Biochemist: The target is an uncharacterized endonuclease from Escherichia coli, possibly just one domain of it, and the binder is a nanobody.

Target sequence: DIHGRVVRVLDGDTIEVMDSRKAVRIRLVNIDAPEKKQDYGRWSTDMMKSLVAGKTVTVTYFQRDRYGRILGQVYAPDGMNVNQFMVRAGAAWVYEQYNTDPVLPVLQNEARQQKRGLWSDADPVPPWIWRHRK

Starting nanobody: QVQLVESGGGLVQAGGSLRLSCTASGYSIRNPVLAWYRQAPGKERELVAAITTYGSTNYADSVKGRFTISRDNTKNTVSLQMDSLKPEDTAVYYCNALGIVITPGRTSNFWGQGTQVTVSS

Computed backbone of the complex, before any changes:
Amino acid sequence: DIHGRVVRVLDGDTIEVMDSRKAVRIRLVNIDAPEKKQDYGRWSTDMMKSLVAGKTVTVTYFQRDRYGRILGQVYAPDGMNVNQFMVRAGAAWVYEQYNTDPVLPVLQNEARQQKRGLWSDADPVPPWIWRHRK
Amino acid sequence: QVQLVESGGGLVQAGGSLRLSCTASGYSIRNPVLAWYRQAPGKERELVAAITTYGSTNYADSVKGRFTISRDNTKNTVSLQMDSLKPEDTAVYYCNALGIVITPGRTSNFWGQGTQVTVSS
């Protein structure tokens, strides 16, 4: 596990954590946040900041992606699962194709029903679709 | 326990304004999302507006440009300025917090009791 202070929030699904003397980039596993320029991108980034900015987090992981980012579950100091909260708050989508956390779809459905964050849009566009639009 | 206390509802003429206020108090350590929902008779509760700790907002399409949500993080207060009111805005308005409880780091969805807003023609 990594235990370290969050030194940067890049967007709603990517943060940097100080691991000893080296900042390590963490990609939150199972979720996909709106891109910075996509609708609700700022909503998503602000949510991540409110949860983790400047705090010491615990990251559990089994792999890195091909860009060297750690694909991880992030826990706040009080044990709260940040990946799950992002979905519950309507700040990120569940990657249904690759999802390994059975709680995430339940939280996404709650967020949809409560019209939270990105779900307040009548026709929300997944980030993986948006990335292929120009 | 988190307590949400709304104020500012009432009767107003169409075209008028009201300001709703809500204070989230009690034992939640943070409320990353504060929001207003409304429910008209015979309809499902719908989101009106929401705001994050850092000031990101979203609004229902029906209220964009007319309503403004704001919050005061030091007082844990959320407000909804409602301008250019229409009869279709008539509803019970509910304060909502998606909050983090001090122990054991759980999250919960908290609701106020609601305040009536009535917009007459």
């Amino acid at each position: 596990d990594i235990h370290g202070r969050v030194v940067r929030v890049l967007d709603g699904d990517t943060i940097e954590v100080m691991d000893s003397r080296k900042a390590v980039r963490i990609r939150l596993v199972n979720i996909d946040a709106p891109e910075k320029k996509q609708d609700y991108g700022r909503w998503s980034t602000d949510m991540m900041k409110s949860l983790v900015a400047g705090k010491t987090v615990t990251v559990t992981y089994f792999q890195r992606d091909r860009y060297g980012r750690i694909l991880g579950q992030v826990y706040a100091p009080d044990g709260m699962n940040v990946n799950q909260f992002m979905v519950r708050a309507g700040a990120a989508w569940v990657y249904e194709q690759y999802n390994t956390d059975p709680v995430l779809p339940v939280l996404q459905n709650e967020a949809r029903q409560q019209k939270r964050g990105l779900w307040s849009d009548a026709d929300p566009v997944p980030p993986w679709i948006w990335r292929h639009r120009k | 326990q988190v307590q949400l206390v709304e104020s500012g509802g009432g009767l107003v003429q169409a075209g008028g304004s009201l300001r709703l206020s809500c204070t989230a108090s009690g034992y939640s350590i943070r409320n990353p999302v504060l929001a207003w929902y409304r429910q008209a008779p015979g309809k499902e509760r719908e989101l009106v507006a929401a705001i994050t700790t850092y000031g990101s907002t979203n609004y229902a399409d029906s209220v964009k440009g007319r309503f403004t949500i704001s919050r005061d993080n030091t007082k844990n207060t959320v407000s909804l300025q409602m301008d250019s009111l229409k009869p279709e805005d008539t509803a019970v308005y509910y304060c909502n917090a998606l909050g983090i409880v001090i122990t054991p780091g759980r999250t919960s969805n908290f609701w106020g009791q609601g305040t009536q807003v009535t917009v007459s023609s």

What is the site like?

Structural biologist: It is mostly helices and loops. Numbering each chain sequentially, the target offers Trp43, Met47, Leu51 and Phe85 for packing, with charged residues such as Asp46, Arg88 and Arg116 nearby. Every structure and outcome here is computed, and none is measured.

Biochemist: What does changing the binder's Asn109 to Asp do in CDR3?

Structural biologist: The ranking is unchanged, so the starting design remains the parent, the best so far. Asn hydrogen-bonds to the target's Arg116. Asp forms salt bridges with Arg88 and Arg116 but sits near the like-charged Glu110. The binder's Gly99 gains a backbone hydrogen bond to Arg88, while Thr107 loses its own, along with its packing. These changes may cancel.

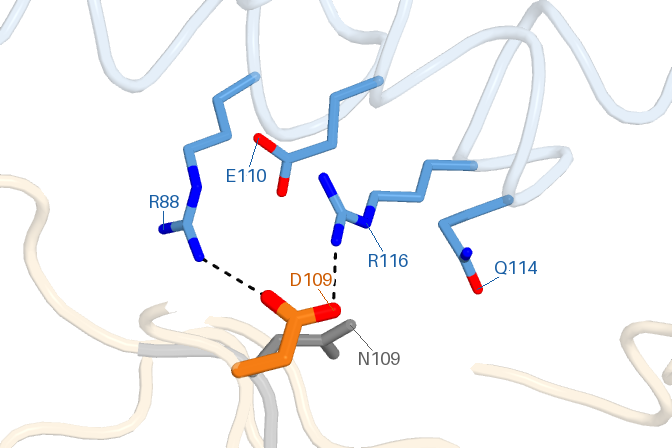
Asn109 to Asp near Arg88, Glu110 and Arg116, with the old side chain gray, the new one orange and target residues blue. In every panel, a dashed line is a polar contact in that particular model; the text goes by what most predictions agree on, which may be fewer bonds.

Biochemist: And Asn58 to Tyr, in CDR2?

Structural biologist: That ranks far worse and is dropped. Asn rests against the target's Trp43 and hydrogen-bonds to Ser120. With Tyr, the binder cannot be placed reliably, perhaps because the ring is too bulky.

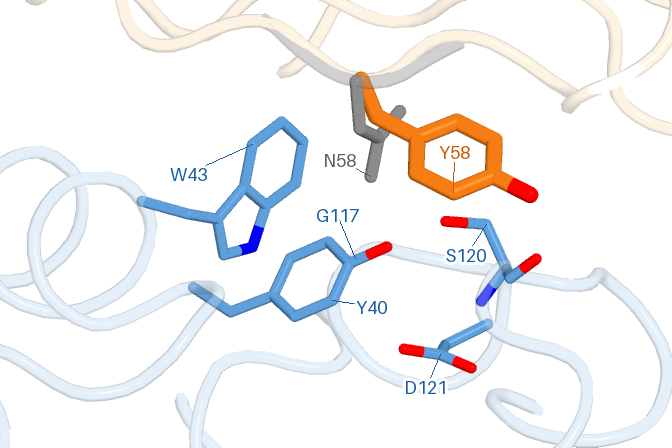
Asn58 to Tyr, laid onto the earlier pose, near Tyr40, Trp43 and Ser120.

Biochemist: What about Ser28 to Asn, in CDR1?

Structural biologist: It ranks better and becomes the parent. Neither side chain keeps a consistent contact with the target. The binder's Ile102 now lies against the target's Asp78, but the contacts don't explain how the gain arises.

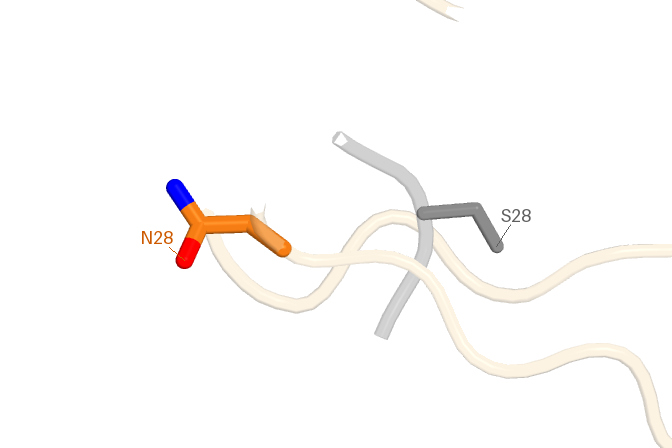
Ser28 to Asn, with the old binder laid onto the new pose and no target residue close enough to draw.

Biochemist: How does Leu98 to Tyr fare in CDR3?

Structural biologist: It is a large predicted loss, and Leu stays. Leu nestles among the target's Phe85, Arg88, Ala89 and Arg116, whereas the Tyr variant finds no convincing position. That space may suit a compact hydrocarbon better than a long ring with a polar tip.

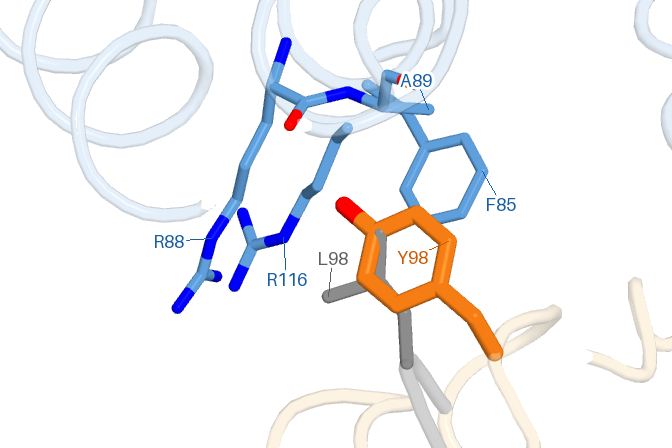
Leu98 to Tyr beside Phe85, Arg88, Ala89 and Arg116.

Biochemist: And Ser56 to Asp, in CDR2?

Structural biologist: The calculation strongly disfavors it, so Ser is kept. Ser touches the target's Trp43 and Asp46 and hydrogen-bonds to the latter. The variant's placement is uncertain, but swapping a hydroxyl for a carboxylate beside Asp46 would plausibly turn a hydrogen bond into repulsion.

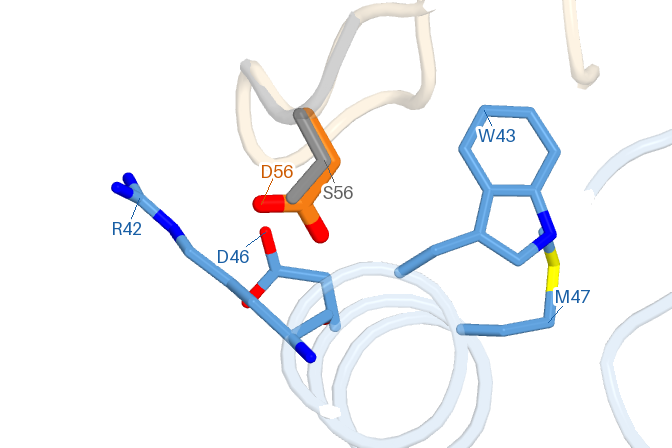
Ser56 to Asp, laid onto the earlier pose, near Trp43 and Asp46.

Biochemist: What does Asn58 to Tyr do now that the parent carries Asn28?

Structural biologist: Again it ranks far worse and is discarded. Here Asn58 hydrogen-bonds to the target's Ser120 and the backbone of Gly117. Tyr yields no dependable arrangement, consistent with a corner that prefers something smaller.

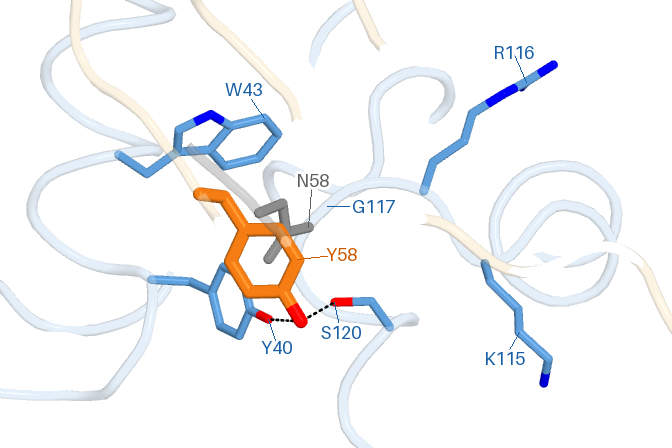
Asn58 to Tyr near Trp43, Gly117 and Ser120.

Biochemist: What comes of Pro104 to Ser, in CDR3?

Structural biologist: The calculation favors it, making this the new parent. Both residues only graze the target's Asp78, and the binder's Ile102 loses its contact there. Removing proline's ring could let the loop relax, though the contacts offer no clear reason.

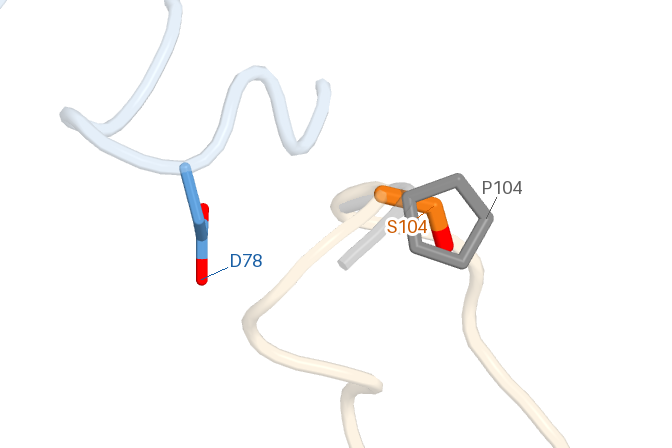
Pro104 to Ser beside Asp78.

Biochemist: And Thr107 to Glu, further along that loop?

Structural biologist: The modelled interaction gets much weaker, so the parent stands. Thr leans on the target's Phe85 and hydrogen-bonds to Arg88, including through its backbone. Glu reaches Met80, Phe85 and Arg88 and makes a salt bridge with Arg88, but the backbone bond disappears. A long, charged side chain may be too costly against this largely nonpolar surface.

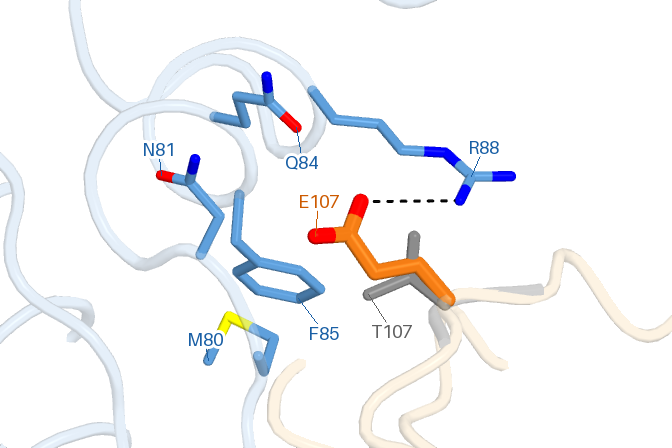
Thr107 to Glu beside Met80, Phe85 and Arg88.

Biochemist: What happens in the step from Leu98 to Gln?

Structural biologist: It ranks far worse and is not kept. Leu's fit against the target's Phe85, Arg88, Ala89 and Arg116 gives way to an unresolved placement. Gln is close to Leu in size, so bulk cannot be the whole story. Both Gln and Tyr bring polar groups into a space that seems to prefer hydrocarbon.

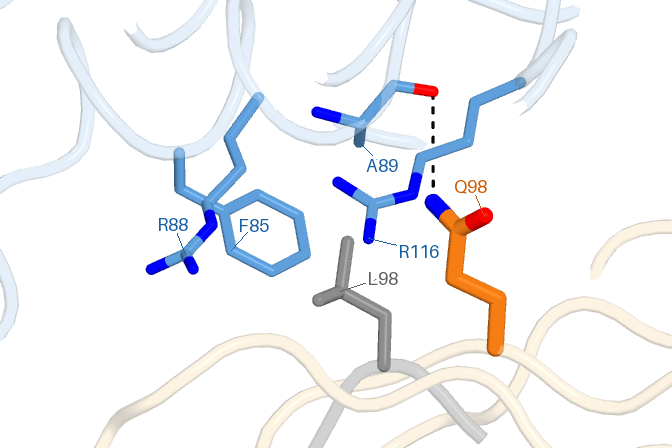
Leu98 to Gln among Phe85, Arg88, Ala89 and Arg116.

Biochemist: How about Asn58 to Asp?

Structural biologist: It ranks about level, and Asn remains. Asp preserves the contact with the target's Trp43 and the hydrogen bond to Ser120, and adds packing and a hydrogen bond with Tyr40. Having nearly Asn's shape may be why it is tolerated, but the extra contacts bring no predicted gain.

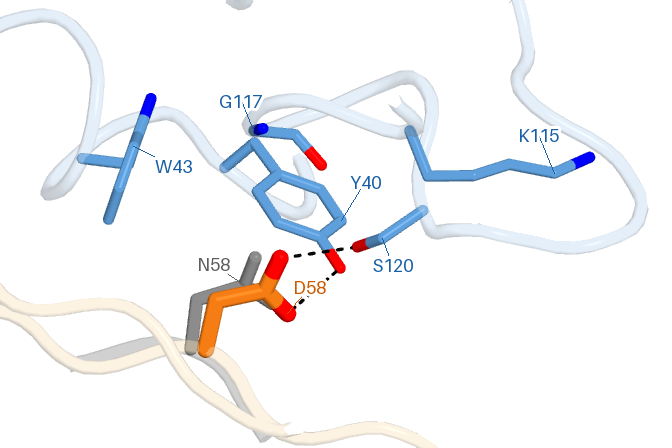
Asn58 to Asp near Tyr40, Trp43 and Ser120.

Biochemist: And Asn58 to Tyr in the parent with Ser104?

Structural biologist: This is heavily disfavored and left behind. Tyr does settle this time, contacting the target's Tyr40, Trp43 and Ser120 much as Asp does, and the binder's Glu44 gains a salt bridge to Lys115. However, the binder's Tyr37 loses its hydrogen bond to the Gln114 backbone, and Ser56 leaves Trp43. Making room for the ring appears to disturb the wider interface.

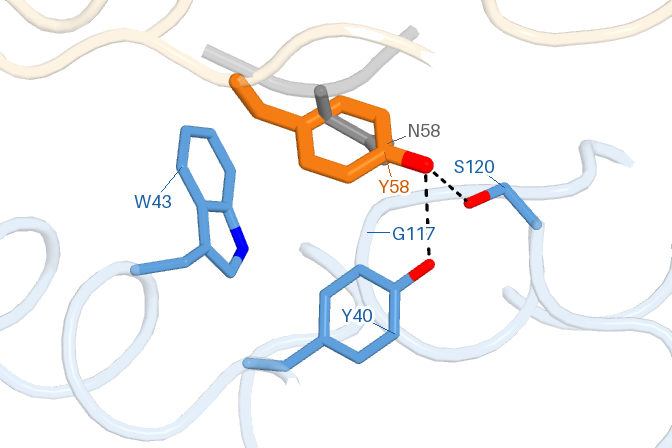
Asn58 to Tyr beside Tyr40, Trp43, Gly117 and Ser120.

Biochemist: What does Thr107 to Val do?

Structural biologist: It brings a predicted gain and is carried forward. Val keeps the contact with the target's Phe85 and the backbone hydrogen bond to Arg88, trading Thr's other hydrogen bond for packing against that arginine. Val is essentially Thr with a methyl in place of the hydroxyl. Taken with the Glu result, this suggests a preference for a short, branched, nonpolar side chain.

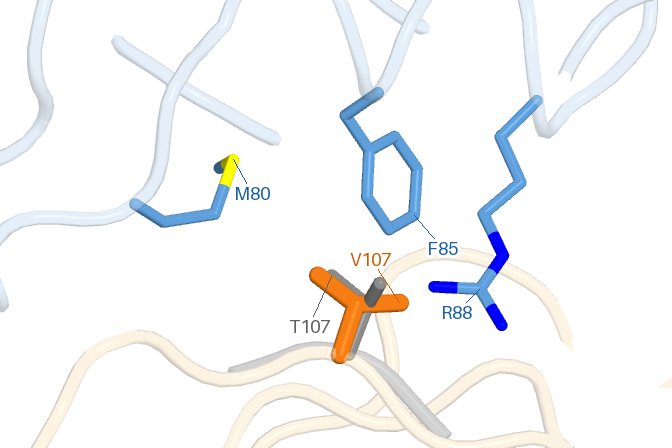
Thr107 to Val beside Met80, Phe85 and Arg88.

Biochemist: And its neighbor, Arg106 to Val?

Structural biologist: The calculation is largely indifferent, so Arg stays. Neither residue engages the target persistently, which probably explains why removing the charge matters so little.

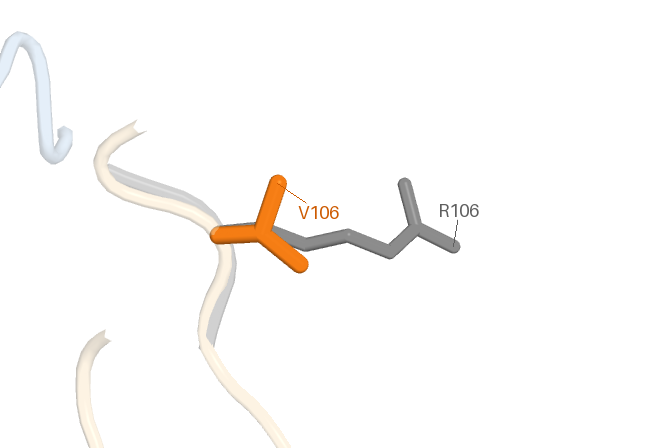
Arg106 to Val, with no target residue near enough to show.

Biochemist: What about Ile100 to Glu, also in CDR3?

Structural biologist: That substitution ranks much worse and is set aside. Ile sits against the target's Met80 and Phe85, while the Glu variant has no trustworthy placement. Burying a carboxylate against those nonpolar side chains would likely mean shedding water with little in return.

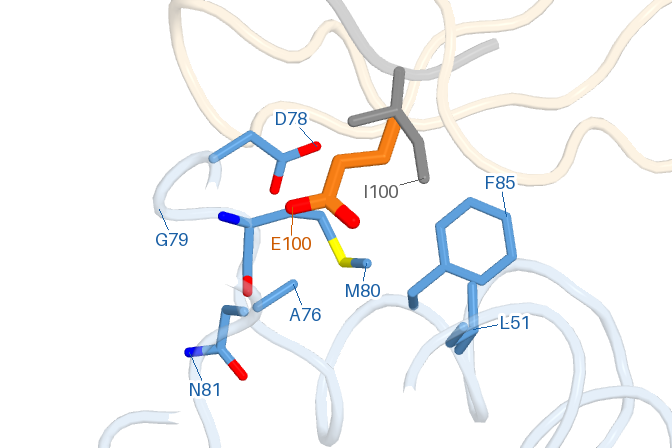
Ile100 to Glu, laid onto the earlier pose, near Asp78, Met80 and Phe85.

Biochemist: And Ser108 to Gly, in the same loop?

Structural biologist: The ranking hardly moves, and the parent is retained. Neither Ser nor Gly makes lasting contact with the target. The binder's Arg30 gains a hydrogen bond to the backbone of the target's Leu51, without evident benefit.

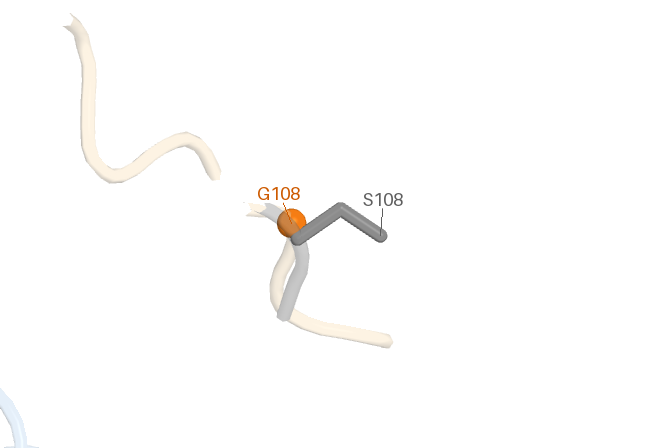
Ser108 to Gly, with no target residue close enough to draw.

Biochemist: Which design comes out best overall?

Structural biologist: The one combining Ser28 to Asn, Pro104 to Ser and Thr107 to Val. It ranks far better than the start and its interface is confidently predicted, though real binding is unknown.

Final nanobody: QVQLVESGGGLVQAGGSLRLSCTASGYNIRNPVLAWYRQAPGKERELVAAITTYGSTNYADSVKGRFTISRDNTKNTVSLQMDSLKPEDTAVYYCNALGIVITSGRVSNFWGQGTQVTVSS

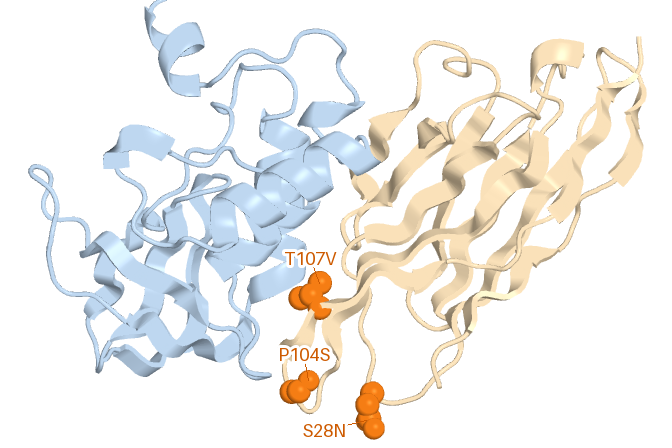
The whole final complex, with the target pale blue, the binder pale orange and side chains that differ from the start as orange spheres.

Biochemist: So what does this target want from a binder?

Structural biologist: The predictions favor nonpolar side chains around the target's Phe85, supplied by the binder's Pro32, Leu98, Ile100 and Val107. The target's Trp43 is covered by Val33, Ala50, Thr52, Ser56 and Asn58, with a small hydrogen-bond donor seemingly suited to 56 and a compact polar residue to 58. The binder's Tyr54 lies along the neighboring helix surface.

Polar links complete the modelled interface, from binder to target: Tyr37 to the Gln114 backbone, Asn109 to Arg116, and Arg30 and the Gly105 backbone to Asp78. Asn28 and Ser104 are favored for unclear reasons, while positions 106 and 108 tolerate the substitutions tried.

The predictions argue against Tyr at 58, Tyr or Gln at 98, and acidic residues at 56, 100 or 107. On this surface, they favor a close, uncharged fit over an added salt bridge that disturbs existing contacts.